Interviewer: The target is the energy transducer TonB from Burkholderiales, possibly just one domain of it: MKIRRIVLLACCAVAACSTPTPGGKKGDEVGKKSDERVGSSNSLTLNGYKRELAQHLCGRNASKVYAERPQALLRSVIVLKYSMNGEGKLLRSEVLRSNHDKVTENIALASISNAAPFPKPSSLLVKNGKLEITETWLFNDDGRFQLRTIAQPQMSE

The starting minibinder is: DDDEPTEGLTEEQREARLKRRTRRQLEVAIRRKGGLELSPELKKRIVDNSFVYVAGAHDSLDDVTNEDIMNRLLEILDSL

Folding the sequences together gives this model.
């Protein structure tokens, strides 16, 4: 028992690695991956829901998302406003502010359509049957994007 | 929006003012770096890119500081 301290630590490390570390053992953690944003959001705040939406948008548009650090001089910066109903169905989307790159504007608008329907928002966030979201697309030269809500901004703390 | 806000600019006027500030700050940044010769088209792209980017970091365009603008511009110029 006394010299099994290292063996016990290895067992504890295995248990720690198995339990708290990556979902490798629990990679299919109850409902999280299999239930990924298809159903309802648990977020009660707008900021939490916006983060969940950004992850959902990127997941549904994975081939058009870059993983690299954003370019300092981006091809374009596109701000869209879009709305959904209480079931997460897309109602409307529009360009709010843009560098006037029509190609990337259209890619951004399509990325919203491709990701609908969205996770059902909490009823606390829905007003008059509608929830409006503003999001910013950061396009690199090859027409792939990151979403500002989940990207590290160039001027972040 | 009404005709004569107390503080007093429309959103379009705030944007135009921010774009002008960004253009002026770009000339300062170019001078500080030295050795840069940028086409008018590239300057316009840098201004338009930078102003939308810094505006998107704030709830109000009035919250954008000259330091926010200069930091963004220098980051771009350092990458050229």
């Amino acid at each position: 028992m006394k010299i099994r301290r290292i063996v016990l630590l290895a067992c504890c490390a295995v248990a720690a690695c198995s339990t708290p570390t990556p979902g490798g053992k629990k990679g299919d953690e109850v409902g999280k991956k299999s239930d990924e944003r298809v159903g309802s959001s648990n977020s009660l705040t707008l900021n939490g829901y916006k983060r969940e939406l950004a992850q959902h948008l990127c997941g549904r548009n994975a081939s058009k998302v870059y993983a690299e650090r954003p370019q300092a001089l981006l091809r374009s910066v596109i701000v869209l406003k879009y709305s959904m109903n209480g079931e997460g169905k897309l109602l409307r989307s529009e360009v709010l502010r843009s560098n006037h790159d029509k190609v990337t504007e259209n890619i951004a608008l399509a990325s919203i359509s491709n990701a609908a329907p969205f996770p059902k928002p909490s009823s606390l966030l829905v007003k008059n049957g509608k929830l409006e979201i503003t999001e910013t697309w950061l396009f690199n030269d090859d027409g792939r994007f990151q979403l500002r809500t989940i990207a590290q901004p160039q001027m972040s703390e | 929006d009404d005709d004569e806000p107390t503080e007093g600019l429309t959103e379009e006027q705030r944007e135009a003012r921010l774009k002008r500030r960004t253009r002026r700050q770009l000339e300062v940044a170019i001078r500080r770096k030295g050795g840069l010769e940028l086409s008018p088209e590239l300057k316009k792209r840098i201004v338009d890119n930078s102003f939308v980017y810094v505006a998107g970091a704030h709830d109000s365009l009035d919250d954008v500081t000259n330091e926010d603008i200069m930091n963004r511009l220098l980051e771009i110029l350092d990458s050229l």

Designer: All the structures and effects we discuss are a model's predictions, plausible but unverified by experiment.

Interviewer: What does E15V+R45A do to the binder?

Designer: It is predicted to impair binding. Binder Glu15, in helix 1, forms a salt bridge with target Arg97, which valine cannot keep. Binder Arg45, in helix 2, lies against target Leu73 and hydrogen-bonds to the Leu74 backbone, whereas alanine only grazes Leu73. Either loss could matter, and the start remains the working design.

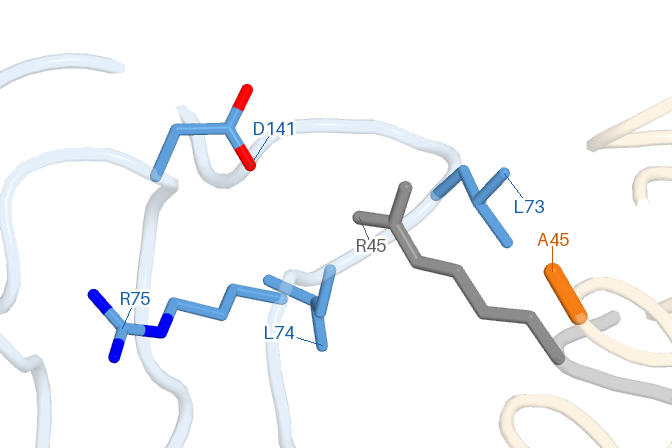
R45A near target Leu73, Leu74 and Asp141, with the old side chain gray, the new one orange and target residues blue. Throughout, dashed lines are the polar contacts of just the one model drawn; the text counts only contacts that most of the models share.

Interviewer: How about G56L+E75W?

Designer: That design is less likely to bind, by the model. In a binder loop, Leu56 reaches target Val79, Thr136 and Arg148, while in helix 3, Trp75 trades glutamate's contact with target Gln154 for Ala72. Meanwhile binder Val52 loses target Arg97, and binder Tyr53 loses Arg148. The added bulk may dislodge helix 2.

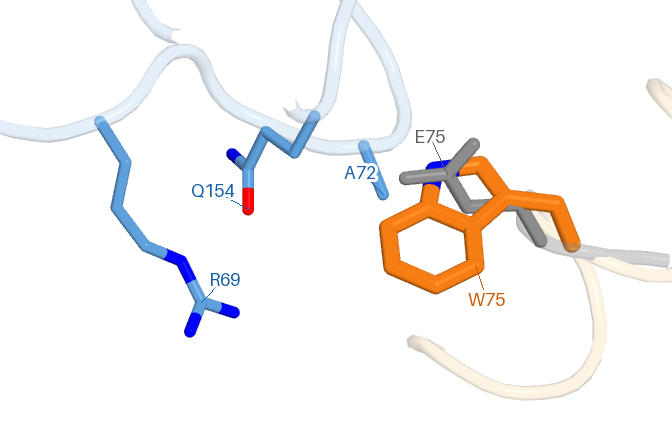
E75W with target Arg69, Ala72 and Gln154.

Interviewer: And E11D+N49P+R72E?

Designer: It is predicted to diminish binding sharply. Originally, binder Glu11 pairs with target Arg97, while binder Asn49 and Arg72 hydrogen-bond to the target backbone at Leu74 and Ala72, respectively. The variant cannot be placed reliably, so its contacts are unknown. Proline could disrupt helix 2, and glutamate lacks arginine's hydrogen-bond donors.

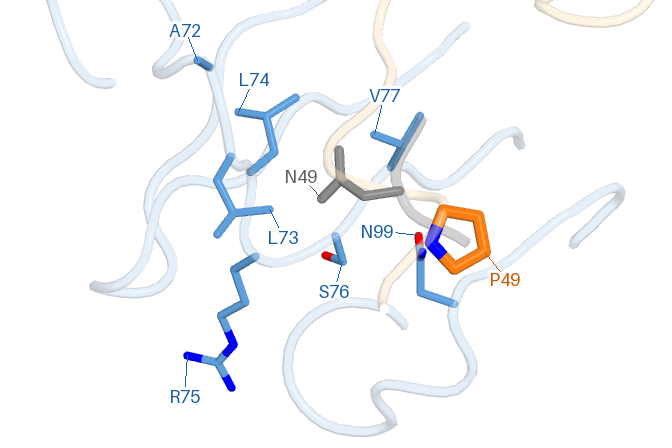
N49P beside target Leu73, Leu74 and Asn99.

Interviewer: What comes of V52Q+Y53V+R72T?

Designer: This is predicted to be strongly deleterious, again with no trustworthy placement. Binder Val52 normally nestles against target Val77 and Arg97, and binder Tyr53 against Leu138 and Arg148. Glutamine puts a polar group in a greasy spot, valine lacks the ring's reach, and threonine is probably too short for Arg72's hydrogen bond.

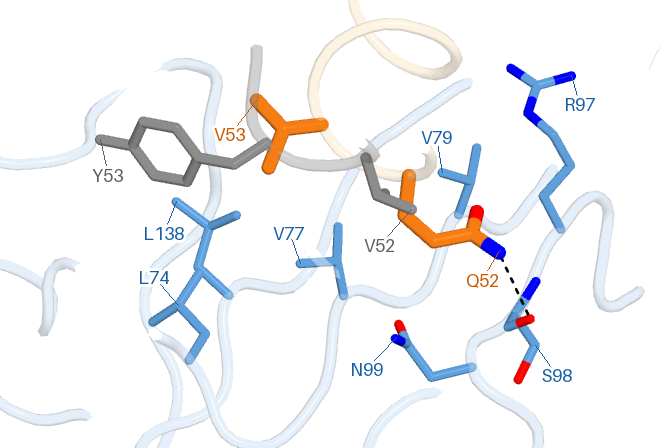
V52Q+Y53V with target Val77, Arg97 and Leu138.

Interviewer: What about E15R+A57R+N71M?

Designer: The swaps are predicted to impair binding, and the binder's position becomes uncertain. Binder Ala57 and Asn71 only skim the target to begin with, at Arg148 and Met155. Losing Glu15's salt bridge and putting arginines near target Arg97 and Arg148 could create repulsion.

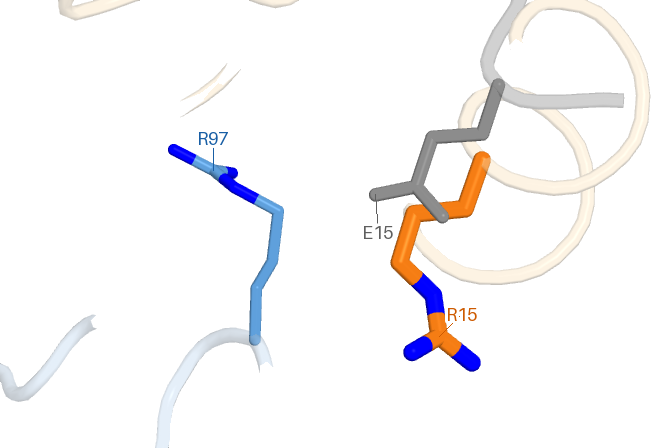
E15R opposite target Arg97.

Interviewer: And L61D+R72K?

Designer: The model makes it far less likely to bind, and offers no dependable arrangement. The binder's loop residue Leu61 only brushes target Arg97, but aspartate might unsettle the binder's own packing. Lysine keeps Arg72's charge without its flat hydrogen-bonding group. Either could be responsible, and we still keep the starting design.

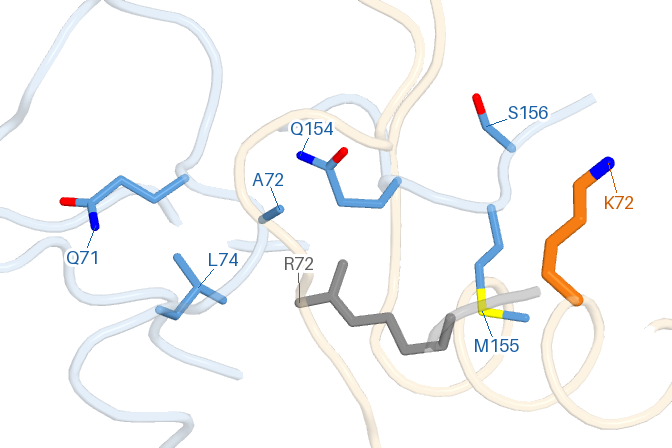
R72K, laid onto the earlier design's pose, near target Ala72, Gln154 and Met155.

Interviewer: What happens with D68S+M70Q?

Designer: It is predicted to boost binding, and becomes the working design. Both positions are in the binder's helix 3. Asp68 has only a glancing contact with target Met155, and Ser68, Met70 and Gln70 have no lasting ones, so the contacts don't explain the gain.

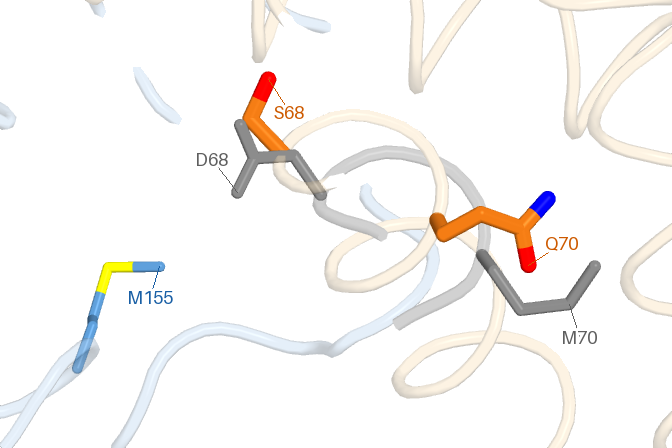
D68S+M70Q with target Met155.

Interviewer: How does E11L+A55G fare?

Designer: It is predicted to be beneficial, so both swaps carry forward. Binder Leu11 gives up glutamate's salt bridge to target Arg97 and just brushes Leu96, suggesting that this bridge is dispensable. At the end of helix 2, Gly55 skims Arg97 as alanine does. Glycine might let the neighboring loop settle, but neither swap can be credited alone.

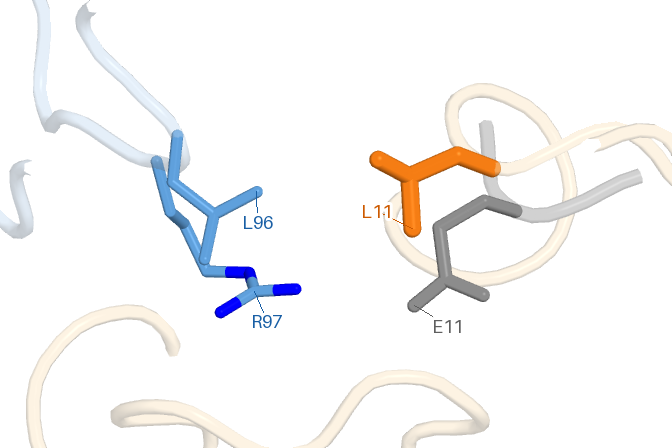
E11L beside target Leu96 and Arg97.

Interviewer: And P5S+V54I+S68D?

Designer: This round is predicted to diminish binding, so the working design stays. Binder positions 5 and 68 make no persistent target contact before or after, and Ile54 in helix 2 adds only a faint touch on target Arg148. Restoring Asp68 may undo part of the earlier gain, though the contacts offer no explanation.

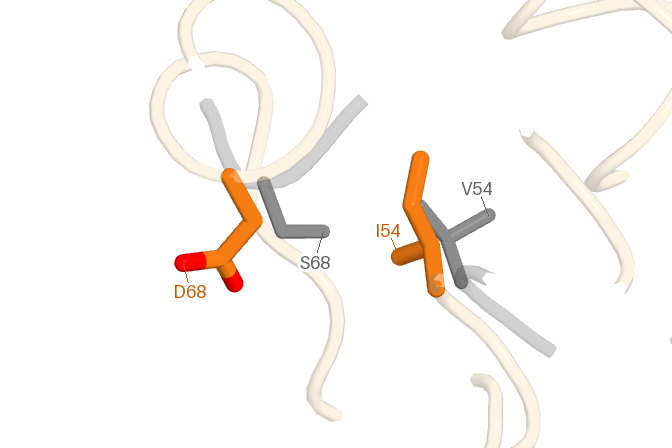
V54I+S68D, with no target residue close enough to be drawn.

Interviewer: What does E15W+D48Q bring?

Designer: A design less likely to bind, by the model. Binder Trp15 still leans on target Arg97 but cannot form a salt bridge. In helix 2, Gln48 hydrogen-bonds to the target's Ser98 backbone, where aspartate only grazes Asn99. Other contacts reshuffle, and binder Tyr53 loses its backbone hydrogen bond to target Arg148. The new contacts apparently don't repay the losses.

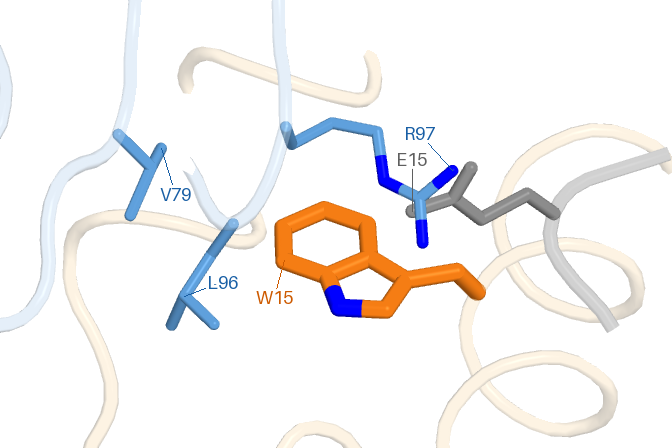
E15W with target Val79, Leu96 and Arg97.

Interviewer: How about D1E+T22V+E75Y?

Designer: It is predicted to improve binding, and is the new working design. Binder Tyr75 keeps glutamate's contact with target Gln154 and adds Ala72, though binder Asn49 loses its hydrogen bond to Leu74 and Leu61 eases off Arg97. The ring's broader coverage is a plausible cause. Binder positions 1 and 22 stay clear of the target but could contribute indirectly.

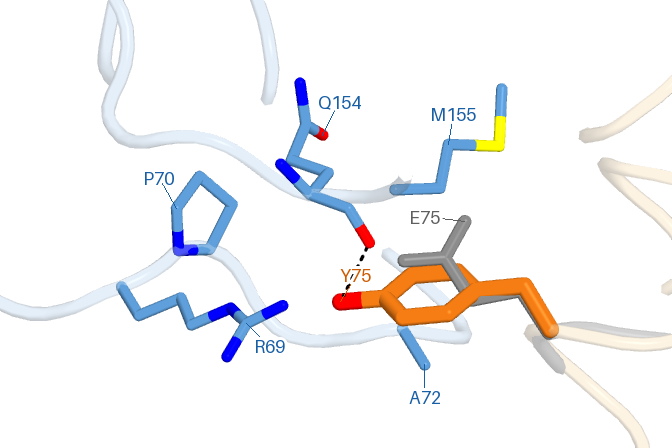
E75Y among target Arg69, Ala72 and Gln154.

Interviewer: What about D48E+V52D?

Designer: The pair is predicted to impair binding severely. Binder Asp48 now makes a backbone hydrogen bond to target Asn99, which disappears with glutamate. Binder Val52 touches target Val77, Arg97 and Ser98, while aspartate keeps only Val77, and burying a charge there is probably costly. The salt bridge that binder Arg45 by now makes with target Asp141 also goes.

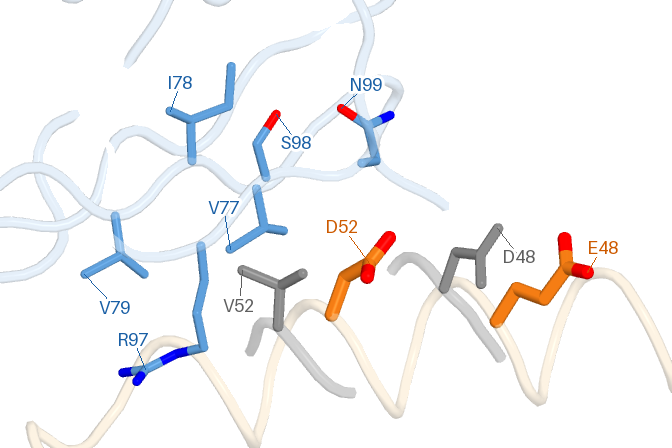
V52D+D48E with target Val77, Arg97, Ser98 and Asn99.

Interviewer: And L61Y+Y75W?

Designer: It is predicted to be highly deleterious. Binder Tyr61 rests against target Arg97 and hydrogen-bonds to it, going beyond leucine's light touch, while Trp75 retains tyrosine's contacts with target Ala72 and Gln154. Those contacts don't account for the drop. The larger rings may strain the binder or its fit.

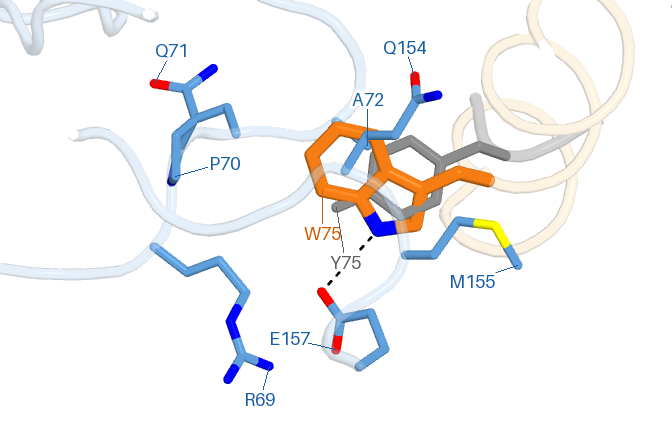
Y75W near target Ala72, Gln154 and Met155.

Interviewer: What is the effect of F51H+A57I?

Designer: Binding becomes much less likely, by the model. In helix 2, His51 keeps phenylalanine's contact with target Arg97 and adds hydrogen bonds to Arg97 and Ser98. Binder Ile57 leaves alanine's current partner, target Thr134, for Arg148 and Met155. But the whole binder shifts, breaking the links from its Arg45 to Asp141, Asp48 to Asn99 and Asn49 to Leu73. That may outweigh the gains.

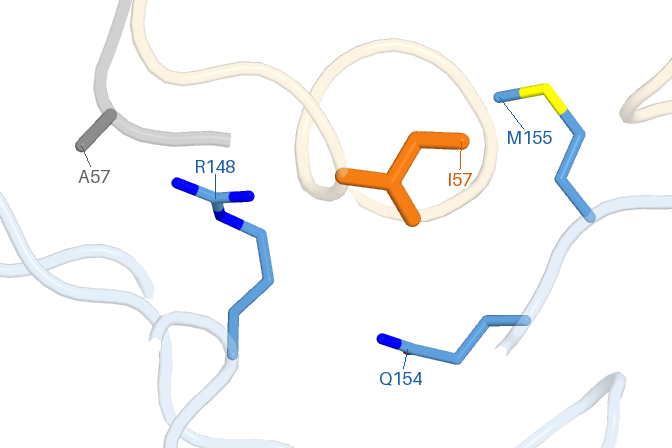
A57I, with the old binder laid onto the new pose, near target Arg148, Gln154 and Met155.

Interviewer: And E15K+I76L?

Designer: These are predicted to diminish binding greatly. Binder Lys15 hydrogen-bonds to the target's Leu96 backbone, but replaces the salt bridge to Arg97 with like charges side by side. In helix 3, Leu76 keeps isoleucine's contact with target Leu73 and adds Ala72. The charge reversal looks the likelier cause, though it isn't isolated.

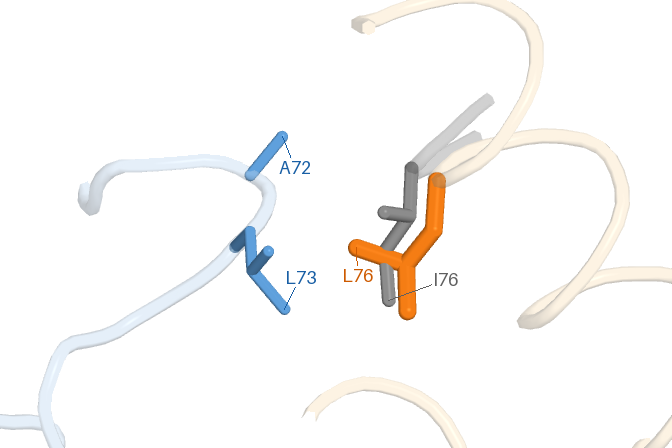
I76L against target Ala72 and Leu73.

Interviewer: What does R45E+I76V do?

Designer: It is predicted to impair binding heavily. Binder Glu45 still touches target Leu73, but loses arginine's hydrogen bond to the Leu74 backbone and its salt bridge to Asp141, which it may now repel. The shorter binder Val76 hardly reaches Leu73. Both swaps plausibly loosen the hold on this target loop.

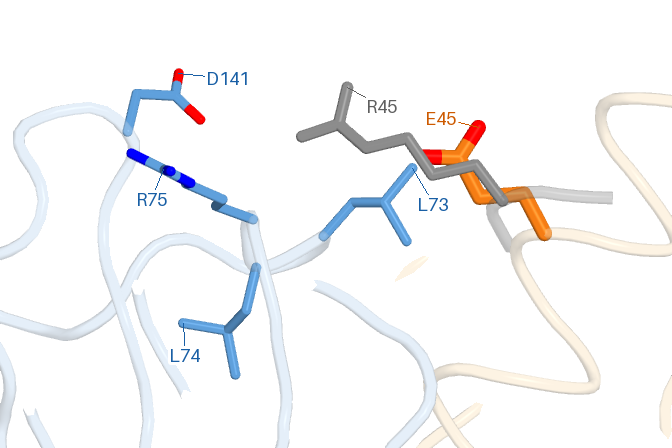
R45E with target Leu73, Leu74 and Asp141.

Interviewer: Which design comes out best overall?

Designer: The working design carrying D1E+E11L+T22V+A55G+D68S+M70Q+E75Y. By the model, it is far more likely to bind than the start, and its interface is confidently predicted: EDDEPTEGLTLEQREARLKRRVRRQLEVAIRRKGGLELSPELKKRIVDNSFVYVGGAHDSLDDVTNESIQNRLLYILDSL

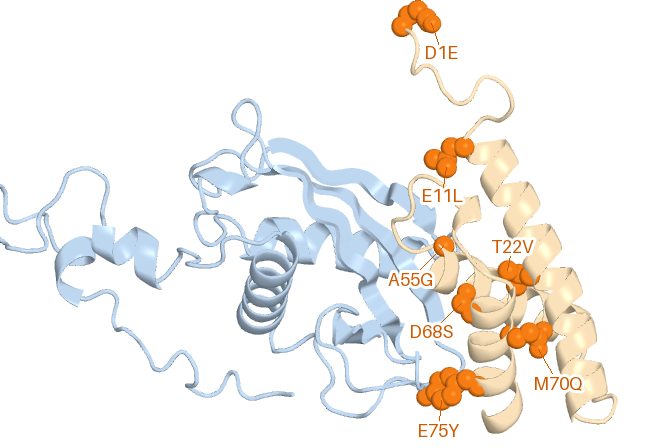
The final complex, with the target pale blue, the binder pale orange and side chains that differ from the start as orange spheres.

Interviewer: So what does this target want from a binder?

Designer: The predictions favor complementary charges, with binder Glu15 facing target Arg97, and binder Arg45 reaching Asp141 and the Leu74 backbone. They favor binder Ile46, Asn49 and Ile76 around target Leu73, and binder Arg72 donating a hydrogen bond to the Ala72 backbone.

Along the target's strands, the favored side chains are nonpolar or aromatic: binder Phe51 against Arg97, Val52 against Val77, and Tyr53 against Leu138 and Arg148. Binder Tyr75 spans target Ala72 and Gln154. Backbone hydrogen bonds join binder Asp48 to Asn99, Tyr53 to Arg148 and Gly56 to Arg97, and small residues suit binder positions 55 to 57.

The predictions argue against reversing the charge at binder positions 15, 45 or 72, polar groups at 52, proline in helix 2, bulk at 56, 57 or 61, and tryptophan at 75. Since the swaps all come in groups, each preference is an inference, and extra contacts alone don't ensure better predicted binding.